# Mutating a minibinder against ATP23

The starting design is a 70-residue helical minibinder that lies against the mitochondrial inner membrane protease ATP23 of a *Closterium* alga, mainly through its third helix.

Target sequence: MLARCLRWNPTVRFLRESLERAGCPVGDEFFAARRCDEQAGGGFMPGEGVVVCANHVASQDEVNVVVAHELVHALDHCRAANLAWPDLQHHACSEIRAANLSGACHMHREFATRGSDFAFRNGHPQCVRRKAQLSVAMNPFCTQPTPATADGSSSNSNASGDSSSSSSSSSSSSSTACMARARGAVDAVWDVCYRDTTPFDRIP

Starting binder sequence: NEWEEIVEKMRKILKKSKKVVPKKEADEVEEVMEQSIKKAKNLRELRRLYRFFKMVMLFDIDRDRRERRQ

Predicted structure:
Amino acid sequence: MLARCLRWNPTVRFLRESLERAGCPVGDEFFAARRCDEQAGGGFMPGEGVVVCANHVASQDEVNVVVAHELVHALDHCRAANLAWPDLQHHACSEIRAANLSGACHMHREFATRGSDFAFRNGHPQCVRRKAQLSVAMNPFCTQPTPATADGSSSNSNASGDSSSSSSSSSSSSSTACMARARGAVDAVWDVCYRDTTPFDRIP
Amino acid sequence: NEWEEIVEKMRKILKKSKKVVPKKEADEVEEVMEQSIKKAKNLRELRRLYRFFKMVMLFDIDRDRRERRQ
């Protein structure tokens, strides 16, 4: 599945070409498929590469989405001298871009209940927003607020299959506060980052 | 055991990261990392923390290498 992804998937090929133009070329050795102890479809690690977790992905489409998602993070890492993952807004921006450009929300719409008014009403943008919020809520730095703690409208949502940091485990005592801060960070960067489809000219 | 192995890996990468970031930033990351480890309830949470903090610290190490090649 990984070899077919790298050879055949047009989104992945374009991302690899874009990384090369940005000065961060990625050869086939940058990618590996292995079993992962983590609950994730894959991951990107600067200086190490992209891993696809073979025990957590079951289809060619899932592999393609995971690889594209991680390559968007790699491009953000390559291009942005000031990208800092402890910063919730920086994290949110890269997660918005990764969810928007990987096809994760295309697959989500295809497998979601057809005819559901909620899914139809705000399909792709709401899917991207939710995935980014869930990822940022898992950021350990979400518990480092400014002196004023964010309110907490609590939301009961399940994260699915995000490869970069999707895990259902956050400390229960700060989950509501972390979700509120995640929403705030996503809202603060939404217009800029959702519209930033670099390196594509539109959402692939 | 696996818990102690993961914690040791995190601290090892932290030592490398401290060489390439300002002390103030490194101390902030260390404090948040150690508090997060204390709050982790199970191996699943600890593995999630490991992935996140590894990414943060390798990001800084890789950025430093690229800047030095100039």

Nothing here has been assayed: every structure and every effect on binding is a model's prediction.

Along helix 3, the binder's Arg51, Lys54, Met55 and Leu58 meet a stretch of target strand and loop from Gly42 to Glu48. The binder's Phe52 and Phe53, joined by Val32 from helix 2, gather around the target's Pro140 and Phe141. Farther along, binder Phe59 sits against target Pro46, His77 and Leu83.

## Phenylalanine in place of Arg51

With phenylalanine here, we'd expect far weaker binding than the starting design's. The binder's Arg51, in helix 3, hydrogen-bonds to the backbone of target Gly42 and rests against target Met45. A phenyl ring cannot make that bond, which may be why this design has no reliably predicted placement.

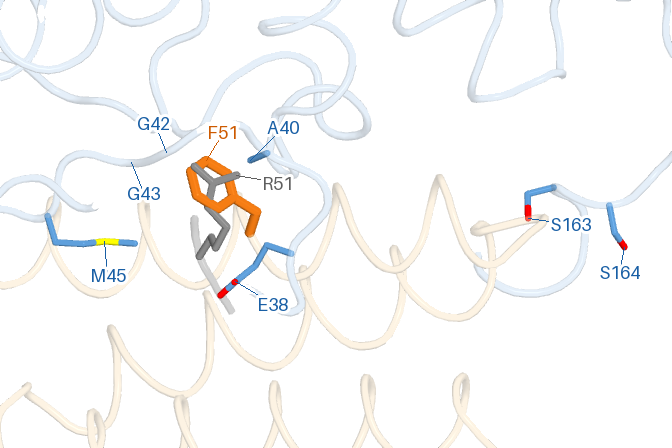
Phenylalanine (orange) in place of Arg51 (gray), with target residues in blue, including Glu38, Gly42 and Met45. Throughout, dashed lines are the polar contacts of just the one model drawn; the text goes by what most predictions agree on, which may be fewer bonds.

## Phenylalanine in place of Ser36

This mutation in helix 2 is predicted to be strongly affinity-reducing. The serine only grazes the target's Pro140, and with phenylalanine the binding arrangement becomes uncertain. There may be too little room for a ring.

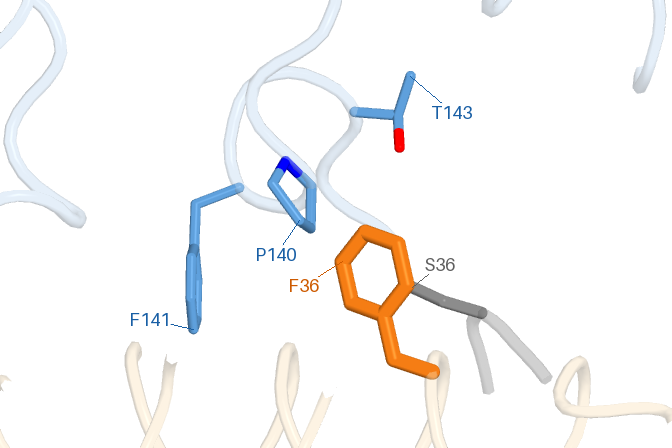
Phenylalanine in place of Ser36, beside target Pro140, Phe141 and Thr143.

## Lysine in place of Glu2

Modeling suggests that with this lysine the binder retains its affinity. Glu2, in helix 1, lies near the target's Asp37, another negative charge. Lysine removes that pairing but forms no lasting contact, so the repulsion probably costs little. Glu2 stays.

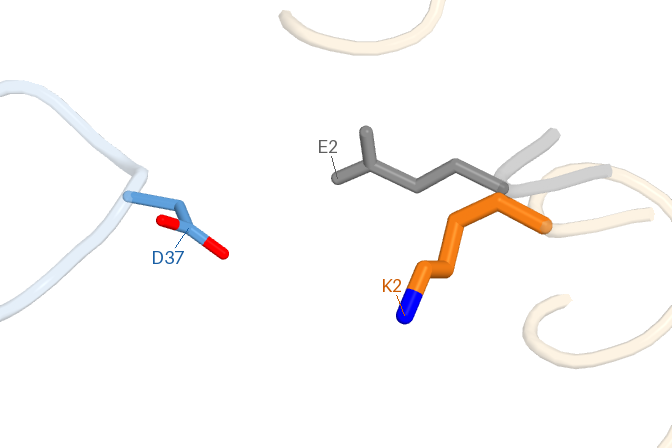
Lysine in place of Glu2, with target Asp37.

## Lysines in place of Arg44 and Arg48

It seems from the prediction that this double mutant binds less strongly than the starting design. In helix 3, Arg44 brushes target Gln39 and Arg48 lies against target Met138. The lysine design cannot be placed with confidence. Charge is conserved, so arginine's broad, flat tip may matter, though neither mutation is tested alone.

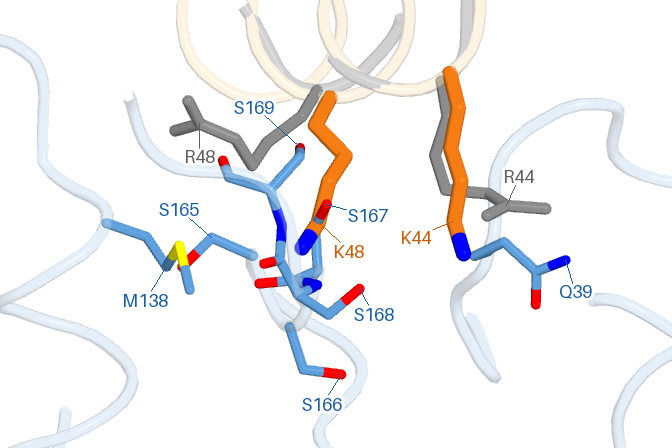
Lysines in place of Arg44 and Arg48, overlaid on the earlier design's pose, near target Gln39 and Met138.

## Glutamate in place of Arg44, isoleucine in place of Glu45

The predicted outlook for this pair is neutral. Glu44 rests on the target's Gln39 more fully than arginine did, while Ile45 gives up a glancing contact with target Ser169 and Ser170. Both positions appear tolerant, unless their effects cancel. Neither mutation is kept.

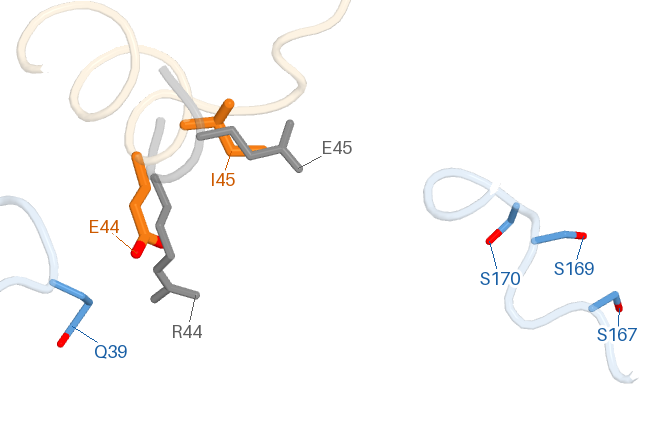
Glutamate in place of Arg44 and isoleucine in place of Glu45, near target Gln39, Ser169 and Ser170.

## Arginine in place of Glu28

With arginine at this helix 2 position, we'd expect stronger binding than the starting design's. Glutamate hardly reaches the target's Phe141, whereas arginine settles against it. Its length, and the attraction between a cation and an aromatic ring, could both help. This becomes the best design so far.

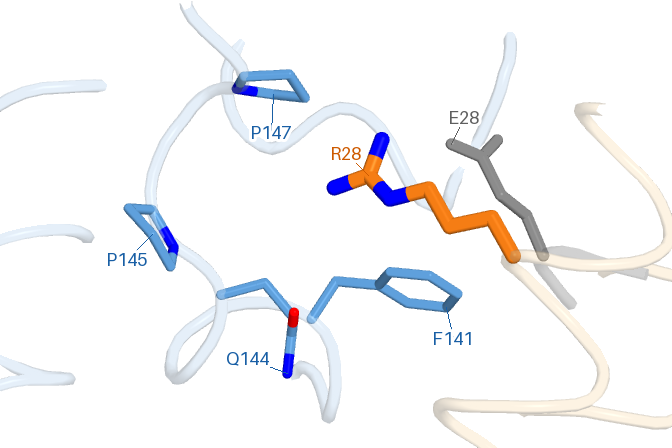
Arginine in place of Glu28, with target Phe141 and Gln144.

## Leucine in place of Lys24

Leucine here is classed as affinity-reducing in the prediction, relative to the best design so far. Neither side chain at this helix 2 position holds a contact with the target, so the contacts leave the loss unexplained. Lys24 stays.

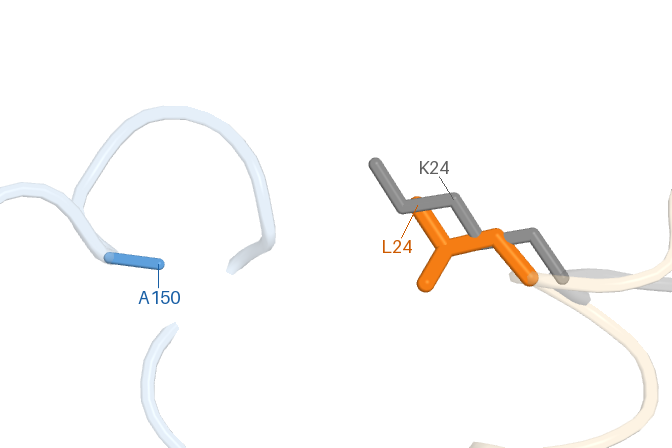
Leucine in place of Lys24, with target Ala150.

## Lysine in place of Glu8, arginine in place of Glu67

Modeling suggests that with these mutations, in helices 1 and 3, the binder gains affinity. Neither position touches the target consistently, before or after. A more positive overall charge might contribute, but the contacts offer no explanation and neither mutation can be credited alone. Both join Arg28 in the best design so far.

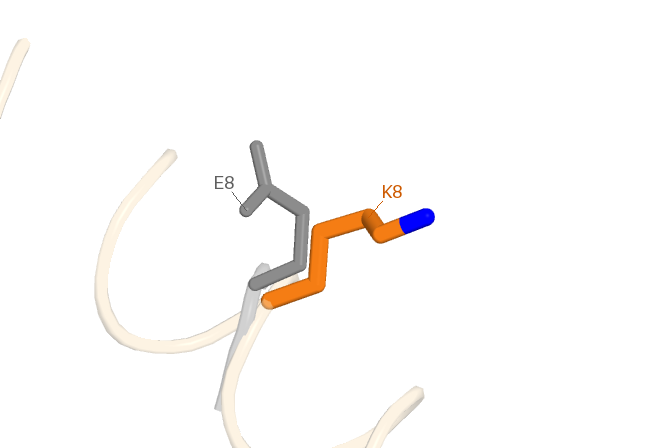
Lysine in place of Glu8, with no target residue close enough to be drawn.

## Phenylalanine in place of Leu58, methionine in place of Arg63

This helix 3 double mutant appears, by computation, to bind far less strongly than the best design so far. Leu58 spans target Met45, Pro46 and Glu48, while Phe58 meets Pro46 and Gly47. Arg63 hydrogen-bonds to the target backbone at Ala81 and Leu83, which methionine's side chain cannot do. Neighboring contacts also shift, with binder Met55 leaving target Met45 for Phe44 and Pro46. Either mutation, or both, could be responsible.

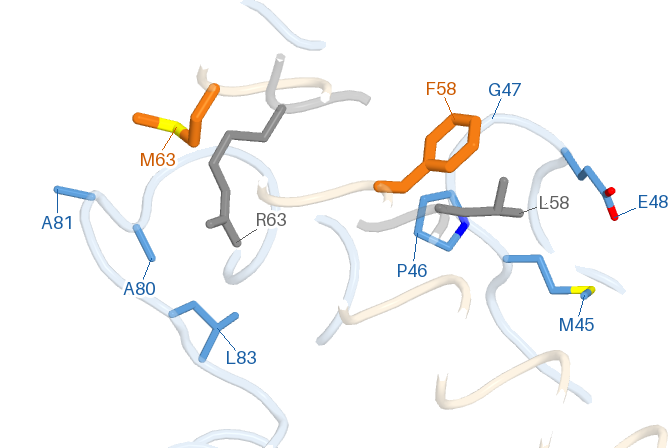
Phenylalanine in place of Leu58 and methionine in place of Arg63, near target Met45, Pro46, Glu48, Ala81 and Leu83.

## Glutamate in place of Arg47

The predicted binding outlook for this charge reversal is negative. Arg47, in helix 3, lies against the target's Asp37. Glutamate puts a like charge beside that aspartate, probably turning attraction into repulsion. Arg47 stays.

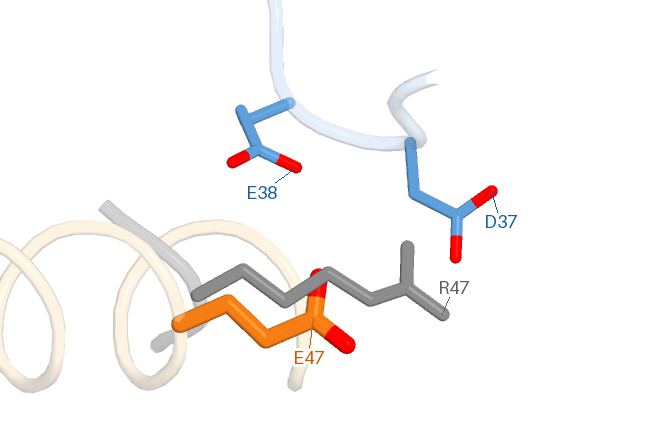
Glutamate in place of Arg47, with target Asp37 and Glu38.

## Proline in place of Arg51

For the proline design, we'd expect far weaker binding than for the best design so far. Proline preserves the contact that Arg51 now makes with target Glu38, but loses the hydrogen bond to target Gly42. It may also distort helix 3, since it lacks a backbone amide hydrogen.

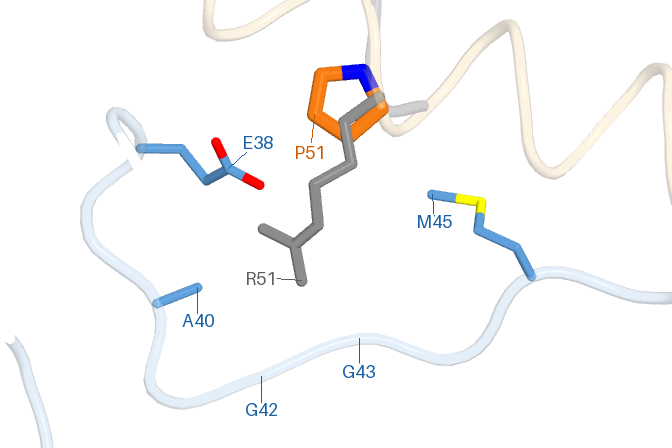
Proline in place of Arg51, with target Glu38, Gly42 and Met45.

## Phenylalanine in place of Arg44, isoleucine in place of Leu58

Together these mutations are predicted to be affinity-reducing. Phe44 keeps the contact with target Gln39, but Ile58 holds only target Pro46, letting go of Met45 and Glu48. Binder Arg51 and Phe59 also lose target Glu38 and Leu83, respectively. Isoleucine's branch near the backbone may fit poorly, although the pair does not isolate that effect.

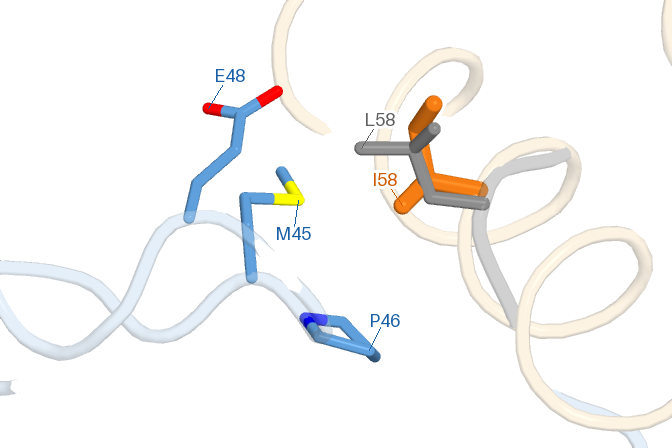
Isoleucine in place of Leu58, with target Met45, Pro46 and Glu48.

## Methionine in place of Val32

Modeling suggests that with methionine here the binder loses a great deal of affinity. Both side chains reach from helix 2 to the target's Pro140, Phe141 and Gln144, but binder Phe52 now parts from target Trp85. The longer side chain may crowd this cluster and shift its neighbors.

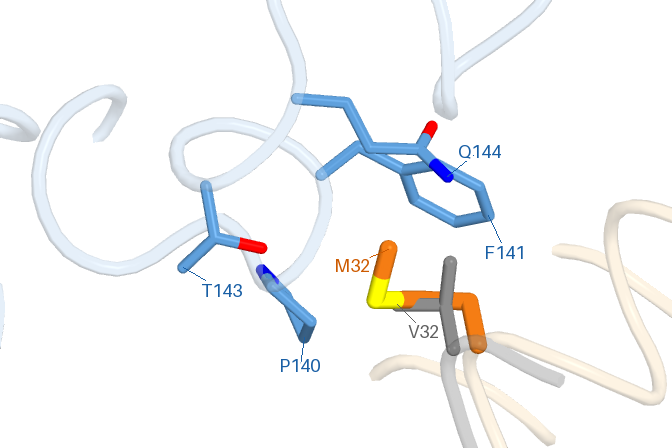
Methionine in place of Val32, with target Pro140, Phe141 and Gln144.

## Methionine in place of Arg28

This design seems, in the model, to bind less strongly than the best design so far. Methionine still lies against target Phe141, and binder Arg66 even gains hydrogen bonds to target His77. Since both glutamate and methionine fare worse than arginine, the positive charge probably matters beyond simple contact with the ring.

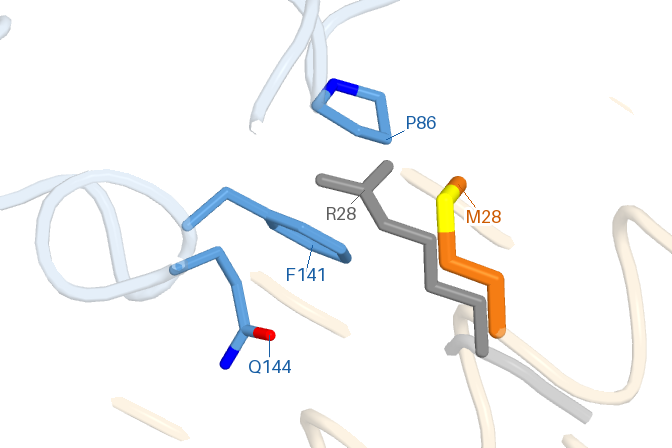
Methionine in place of Arg28, with target Pro86, Phe141 and Gln144.

## Alanine in place of Arg51

The predicted outlook for alanine is strongly negative, and no dependable binding arrangement emerges. Alanine suits a helix and is too small to crowd anything. The likely common thread with phenylalanine and proline is therefore the loss of arginine itself, with its hydrogen bond to target Gly42 and its charge near target Glu38.

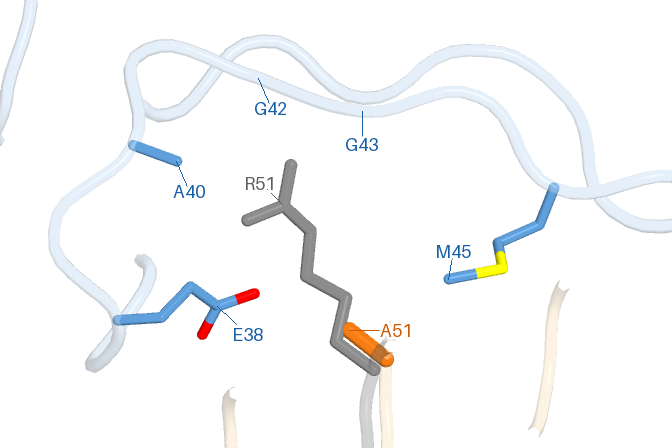
Alanine in place of Arg51, with target Glu38, Gly42 and Met45.

## Methionine in place of Phe59

With methionine at this helix 3 position, we'd expect far stronger binding than for the best design so far. Phenylalanine touches target Phe44, Pro46, His77, Leu83 and Trp85, and methionine keeps all but Phe44. The gain may come from a flexible chain fitting this largely nonpolar pocket better than a rigid ring does. The mutation is kept.

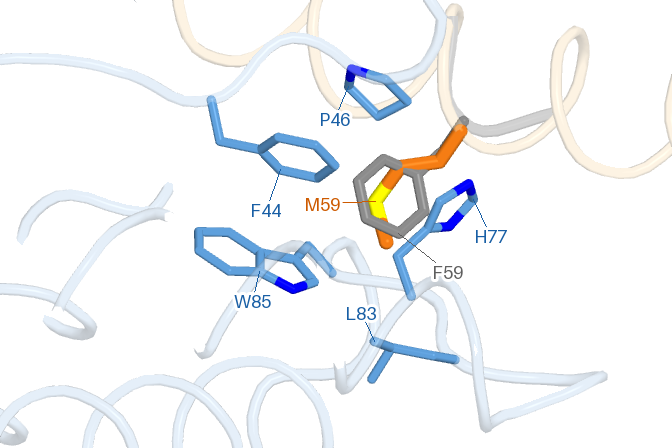
Methionine in place of Phe59, with target Phe44, Pro46, His77, Leu83 and Trp85.

## What this target asks of a binder

The best design overall carries Lys8, Arg28, Met59 and Arg67. Its interface is modeled with confidence, and it is predicted to bind far more strongly than the starting design.

Final binder sequence: NEWEEIVKKMRKILKKSKKVVPKKEADRVEEVMEQSIKKAKNLRELRRLYRFFKMVMLMDIDRDRRRRRQ

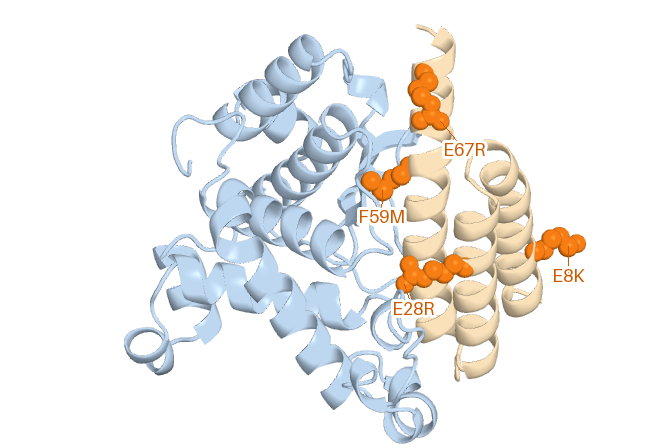
The final complex, with the target pale blue, the binder pale orange and the side chains that differ from the start as orange spheres.

The predictions favor arginine at binder position 51, bonding to the backbone of target Gly42, at 47 beside target Asp37, and at 28 against target Phe141. Among nonpolar positions, they favor fit over bulk: methionine at 59 and compact valine at 32. Leu58, Arg48 and Arg63 look worth preserving, and Lys8 and Arg67 worth including, though all are tested only in pairs. The binder's Phe52, Phe53 and Met55, and the salt bridge from its Lys54 to target Glu48, also carry the modeled interface but are never mutated.

The predictions argue against leucine at binder position 24, a negative charge at 47, and any of the replacements tried for Arg51. They also disfavor bulky side chains at 32 and 36, where the binder meets the target's Pro140.